User: The target is a YdhG-like domain-containing protein from Methanobacterium.

Target sequence: MKKLPLRVDVQEYLTSYDLPQKKIALKIRKKIFDIDSDLDEEIKWNNLTYRKKRPLFGIVIHKNHINLEFWQGTLLKDPDNLIEGTGKKIRHYKIRHYKIRNEDDINIHLEDFIKQAISLDSKP

Starting minibinder: SRELKMRDFAQDVEKAIKEADPEMRKALEEVLKLFKGGDFKKTLAVLDEEAKKSEVFRSLLLQFDEI

Expert: Nothing here has been assayed; all structures and effects on binding are a model's predictions.

User: The first round is E19D/L62R. Characterise its binding outcome.

Expert: Predicted binding improves, so this becomes the template, the design that further replacements build on. In binder helix 4, L62 lies against target W45, P55, W71 and Y93. R62 instead hydrogen-bonds to the W71 backbone and rests against W71, K94 and I95, despite K94's like charge. In helix 1, D19 keeps the salt bridge to target K89, while binder D8 and D12 gain contacts with target H92. Arginine's reach and polar tip plausibly help, but neither replacement is tested alone.

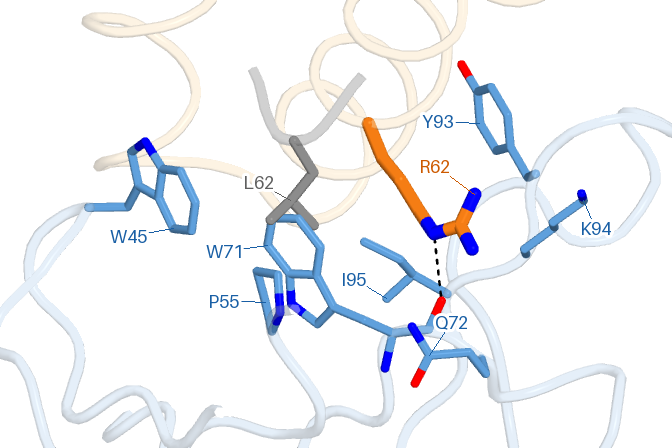
L62R near target W45, W71, K94 and I95, with the old side chain gray, the new one orange and target residues blue. The close-ups each come from a single predicted structure, whose polar contacts are dashed; some don't hold up in repeat predictions, and the text doesn't count them.

User: Should K15E/R62L be carried forward?

Expert: No; it is predicted to undermine binding. Leucine returns to target W45, P55 and Y93 but cannot make arginine's hydrogen bond to the W71 backbone. Binder K15 lies against target I90, whereas E15 only grazes K89. The binder also shifts: its D8 and Q11 engage target R91, and its D8 and D12 leave target H92. Losing R62 may drive this, though the two effects are not separated.

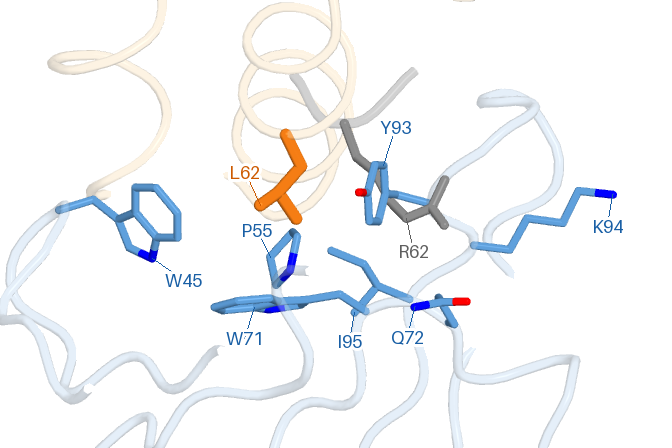
R62L beside target W45, P55, W71 and Y93.

User: Would L60F make a stronger or a weaker candidate?

Expert: Much weaker, by prediction. Binder L60 rests against target Y93, and with phenylalanine there the binder cannot be placed reliably. The larger, rigid ring may not fit, but there are no trustworthy new contacts to confirm that.

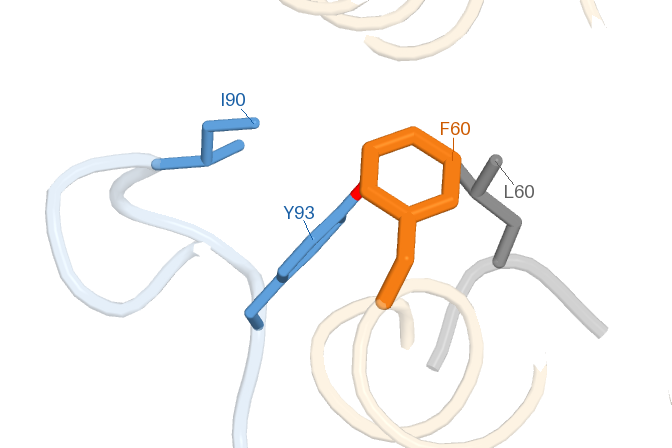
L60F laid onto the template's pose, with target I90 and Y93.

User: How does D12M/R58Y affect binding?

Expert: Predicted binding is severely impaired. Binder D12 hydrogen-bonds to target H92, while binder R58 forms a salt bridge with target E69 and leans on W71. The variant has no dependable binding arrangement. Methionine lacks the carboxylate and tyrosine the positive charge, so either could be responsible.

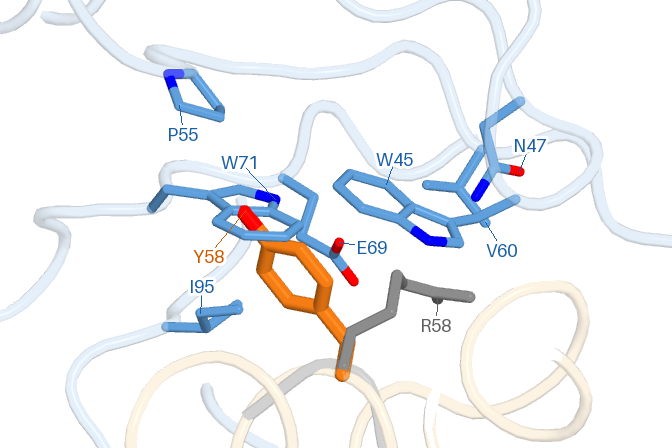
R58Y superimposed on the template's pose, near target W45, E69 and W71.

User: Should A16I/A51H go into the template?

Expert: No; it is expected to undermine binding badly. Binder A16 just brushes target I90 and Y93, and A51 in helix 3 sits against target W45. Small side chains may be what lets these helices approach closely, although the variant's placement is too uncertain to reveal a clash.

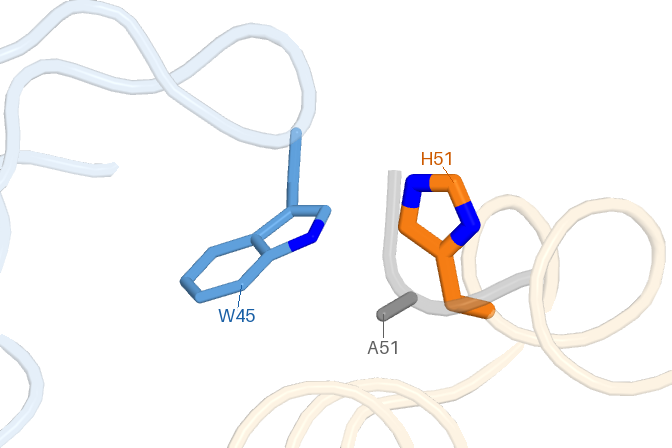
A51H beside target W45.

User: Is K52F/R58L a stronger or a weaker candidate?

Expert: Far weaker, the model suggests. In the template, binder K52 lies along target W45 and binder R58 pairs with target E69. Hydrophobic replacements might seem suited to the nearby tryptophans, yet no convincing complex emerges. Leucine's inability to form the salt bridge is one possible cause.

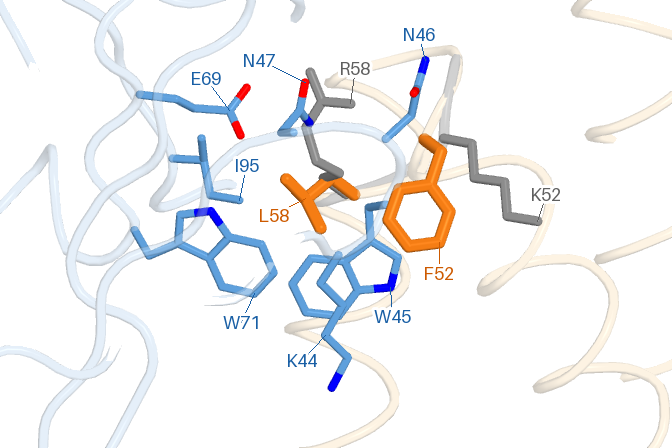
K52F/R58L laid onto the template's pose, with target W45, E69 and W71.

User: Characterise the outcome of D8T/D19H.

Expert: Computed binding drops sharply. Binder D8 hydrogen-bonds to target H92, and binder D19 forms a salt bridge with target K89. Taking both acids from helix 1 probably makes it a poorer match for this basic loop, but the variant's own contacts cannot be established.

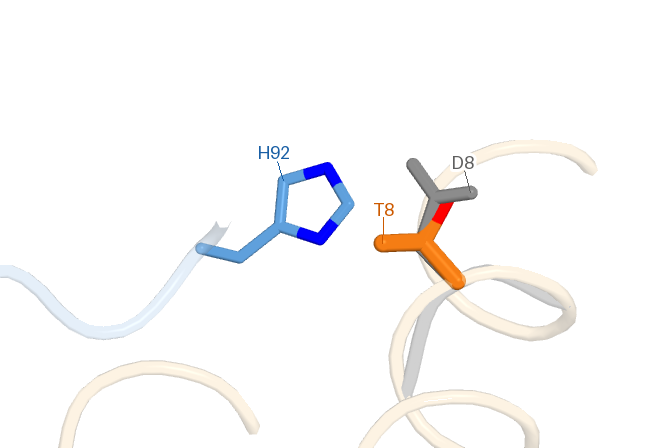
D8T overlaid on the template's pose, beside target H92.

User: Should K52Y/R62Y be kept?

Expert: No; predicted binding suffers greatly. Binder K52 touches target W45, and binder R62 donates a hydrogen bond to the target W71 backbone. With tyrosines, the model finds no reliable fit. Stiff rings may be unable to follow the paths of these long, flexible side chains, and both positive charges are lost too.

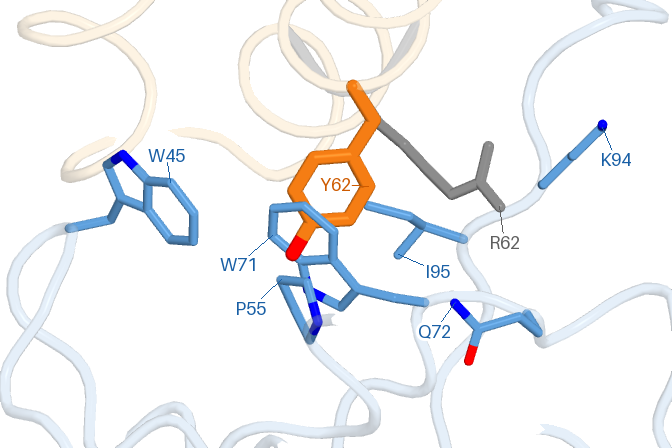
R62Y laid onto the template's pose, near target W71, K94 and I95.

User: Would D12H/A51I be stronger or weaker?

Expert: Much weaker in the prediction. Binder D12 contacts target I90 and H92, and binder A51 meets target W45; where their replacements sit is unresolved. Both positions have now been enlarged twice with poor results, which suggests limited tolerance, though always alongside another change.

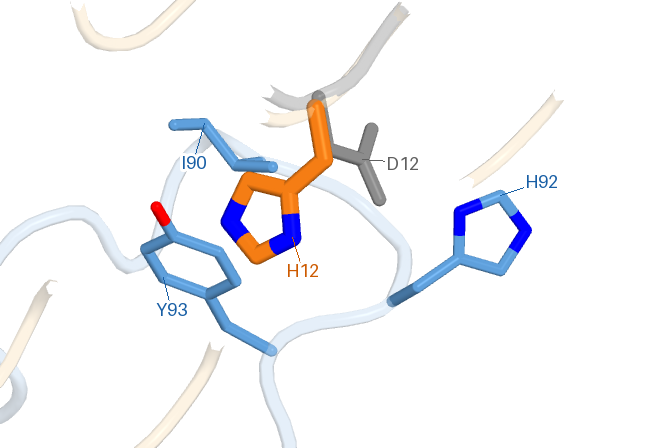
D12H superimposed on the template's pose, with target I90, H92 and Y93.

User: What is the binding outcome of S59D?

Expert: Modelled binding improves, and S59D joins the template. In helix 4, S59 simply rests against target Y93. Aspartate keeps that contact, adds target I95 and hydrogen-bonds to the backbone of K94 and I95. A short carboxylate is well suited to accepting bonds from backbone NH groups, which likely explains the gain. Binder R62 also moves its backbone hydrogen bond from target W71 to H92.

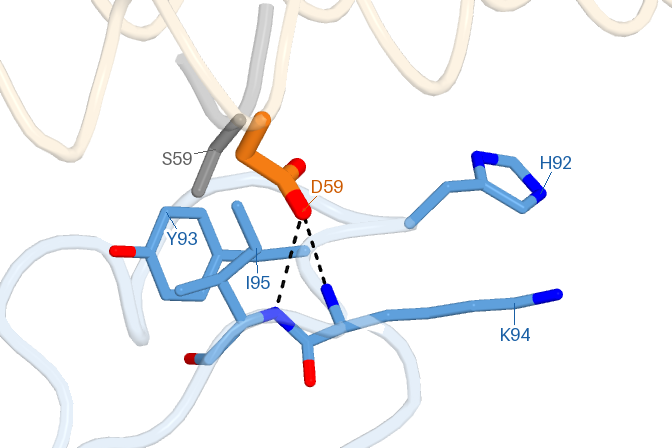
S59D beside target Y93, K94 and I95.

User: Should D8Y/D48L be carried forward?

Expert: No; it is predicted to weaken binding severely. Binder D8 lies against target H92, and D48 in helix 3 hydrogen-bonds to target W45. Leucine's side chain cannot make that bond, and tyrosine may crowd the histidine. Without a credible complex, both explanations remain conjecture.

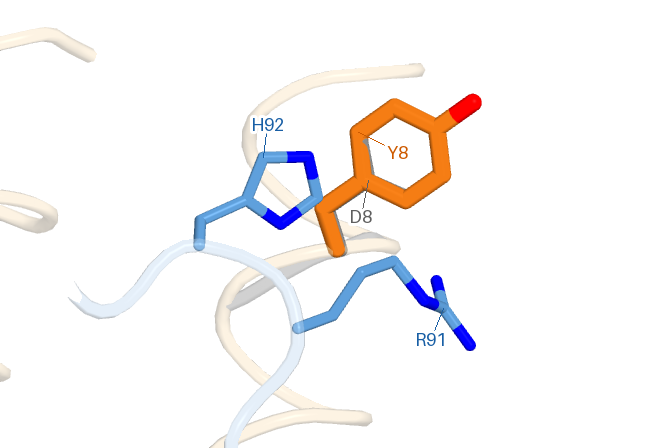
D8Y laid onto the template's pose, near target R91 and H92.

User: Would D59Y be a stronger or a weaker candidate?

Expert: Far weaker, as modelled. Tyrosine touches target I90, Y93 and I95 and bonds to the R91 backbone, but gives up aspartate's bonds to the K94 and I95 backbone. Binder D8 also loses its contact with target H92, and binder D12 its hydrogen bonds there. The added packing apparently cannot repay those polar interactions.

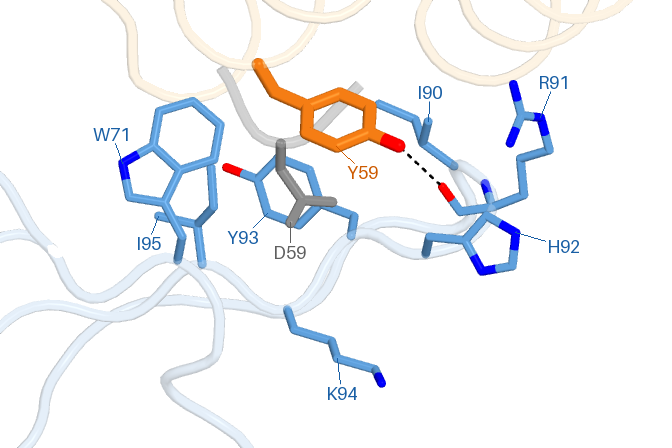
D59Y among target I90, R91, Y93, K94 and I95.

User: Characterise the binding outcome of D12S.

Expert: Predicted binding is greatly impaired. Binder D12 sits against target I90 and hydrogen-bonds to the backbone of R91 and H92, as well as the H92 side chain. Serine only skims I90 and H92. This lone replacement shows that position 12 matters in the model, probably because a shorter, neutral hydroxyl cannot hold the loop as a carboxylate does.

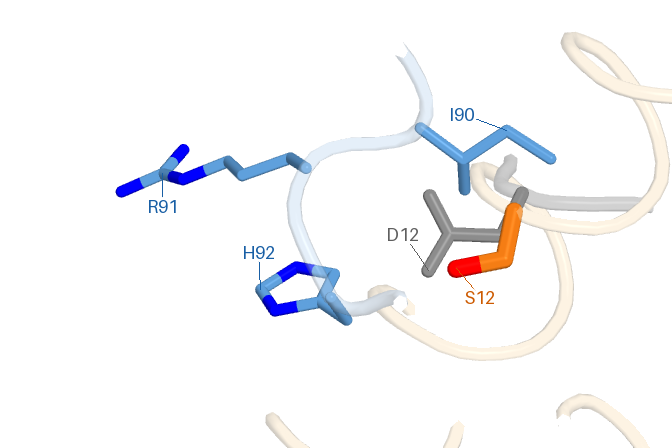
D12S beside target I90, R91 and H92.

User: Should K52H/R58N enter the template?

Expert: No; expected binding falls steeply. Binder K52 normally meets target W45, and binder R58 meets target E69 and W71, but the variant has no well-defined position. Every replacement of R58 has removed its charge and fared badly. That fits an important salt bridge, although none changes R58 alone.

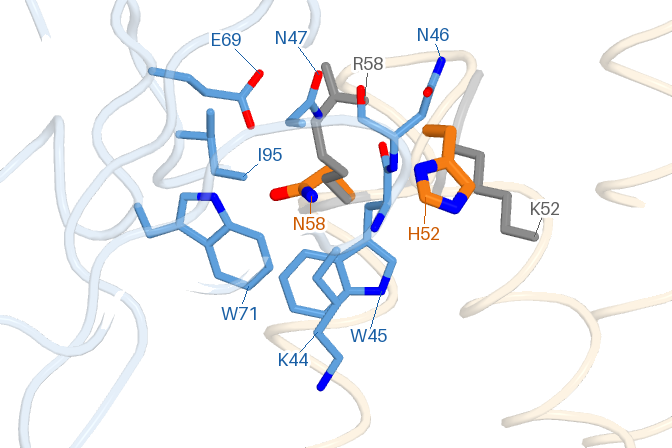
K52H/R58N overlaid on the template's pose, with target W45, E69 and W71.

User: Is L61A likely to be stronger or weaker?

Expert: Much weaker, the model predicts. Both leucine and alanine at this helix 4 position touch target W45, and binder R58 now reaches it too. However, binder D12 loses its hydrogen bonds to target H92, and binder E55 its bond to the target T86 backbone. Leucine's bulk may seat the binder so that these distant bonds line up.

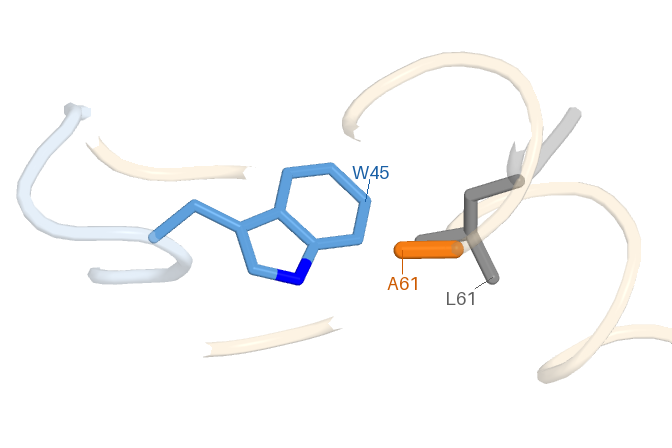
L61A beside target W45.

User: How does D19E/D59G fare?

Expert: Computed binding is strongly impaired. Either acid at binder position 19 only grazes target K89. Glycine, however, loses D59's bonds to the target K94 and I95 backbone and hardly reaches Y93 or I95, while binder E55 and R62 also shed contacts. D59G is the likelier cause, especially as glycine can loosen a helix, but it is not isolated.

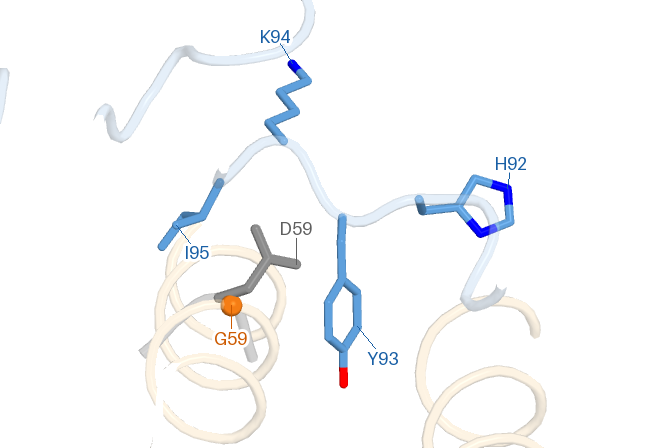
D59G near target Y93, K94 and I95.

User: Should D12S/M24E be adopted?

Expert: No; it is predicted to undermine binding heavily. Serine again forfeits D12's bonds to target R91 and H92, and binder E55 loses its bonds to target T86. In helix 2, M24 has no consistent target contact, and glutamate makes only a glancing one with target K88. It evidently fails to rescue D12S.

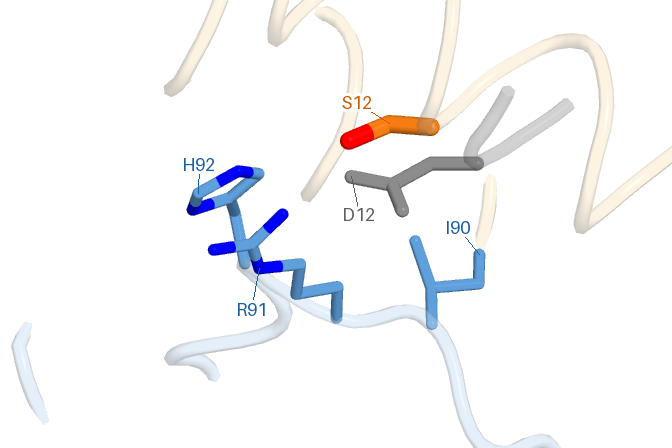
D12S with target I90, R91 and H92.

User: Would Q11K/D12S be stronger or weaker?

Expert: Far weaker, by prediction. Binder Q11 hydrogen-bonds to target R91 and binder D12 holds the same loop, but neither replacement keeps a stable target contact. Binder K15 gains a contact with target H92 as binder D8 loses one. Lysine may be unwelcome near R91, though D12S alone is enough for a large decline.

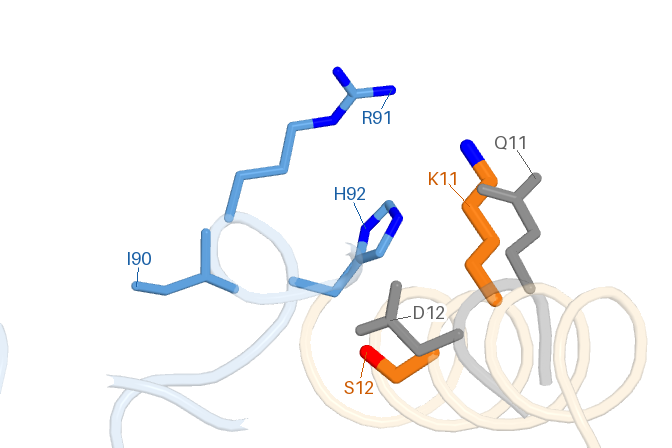
Q11K/D12S near target I90, R91 and H92.

User: Characterise the binding outcome of K15E/E66D.

Expert: Predicted binding improves, and both replacements enter the template. Binder K15 only brushes target K89 and R91, which share its charge. E15 forms a salt bridge with R91, bonds to its backbone and lies against I90. Binder E66 has a salt bridge to target K94, whereas D66 has no lasting contact, so K15E probably supplies the gain. It also appears in the poorer variant of round two, paired with R62L and lacking D59, so a pair's result need not describe each member.

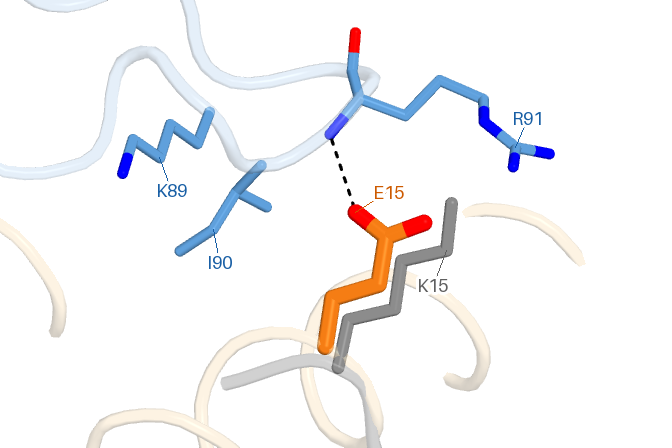
K15E beside target K89, I90 and R91.

User: Which design is best overall?

Expert: The template carrying K15E/E19D/S59D/L62R/E66D. It is predicted to bind far better than the starting design, with a confidently modelled interface.

Its sequence: SRELKMRDFAQDVEEAIKDADPEMRKALEEVLKLFKGGDFKKTLAVLDEEAKKSEVFRDLLRQFDDI

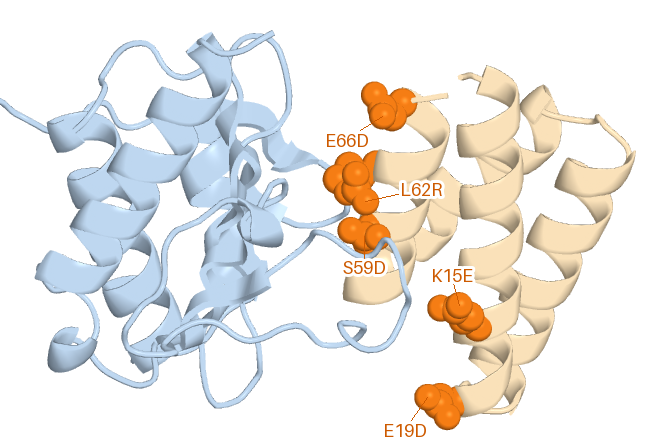
The whole final complex, with the target pale blue, the binder pale orange and side chains that differ from the start as orange spheres.

User: What does this target want from a binder?

Expert: The predictions favor carboxylates facing the target loop from I90 to I95, especially its backbone. The clearest cases are binder D12, at target R91 and H92, and binder D59, at target K94 and I95, both supported by single replacements. Glutamate at binder position 15 appears to complement target R91, with binder D8, Q11 and E55 adding contacts around the loop.

On the aromatic surfaces, they favor leucine at binder position 61 against target W45, and at 60 near target Y93. Paired replacements give less direct support for a small A51, a hydrogen-bonding D48 and a flexible K52 on the binder around target W45. The same holds for binder R58, paired with target E69, and binder R62, lying along target W71 and reaching the loop backbone.

The predictions argue against swapping the aspartates at binder positions 12 and 59 for neutral residues, trimming L61 or removing R58's charge. They also discourage adding rings merely because the site is aromatic: every variant that introduces one is predicted to bind much worse.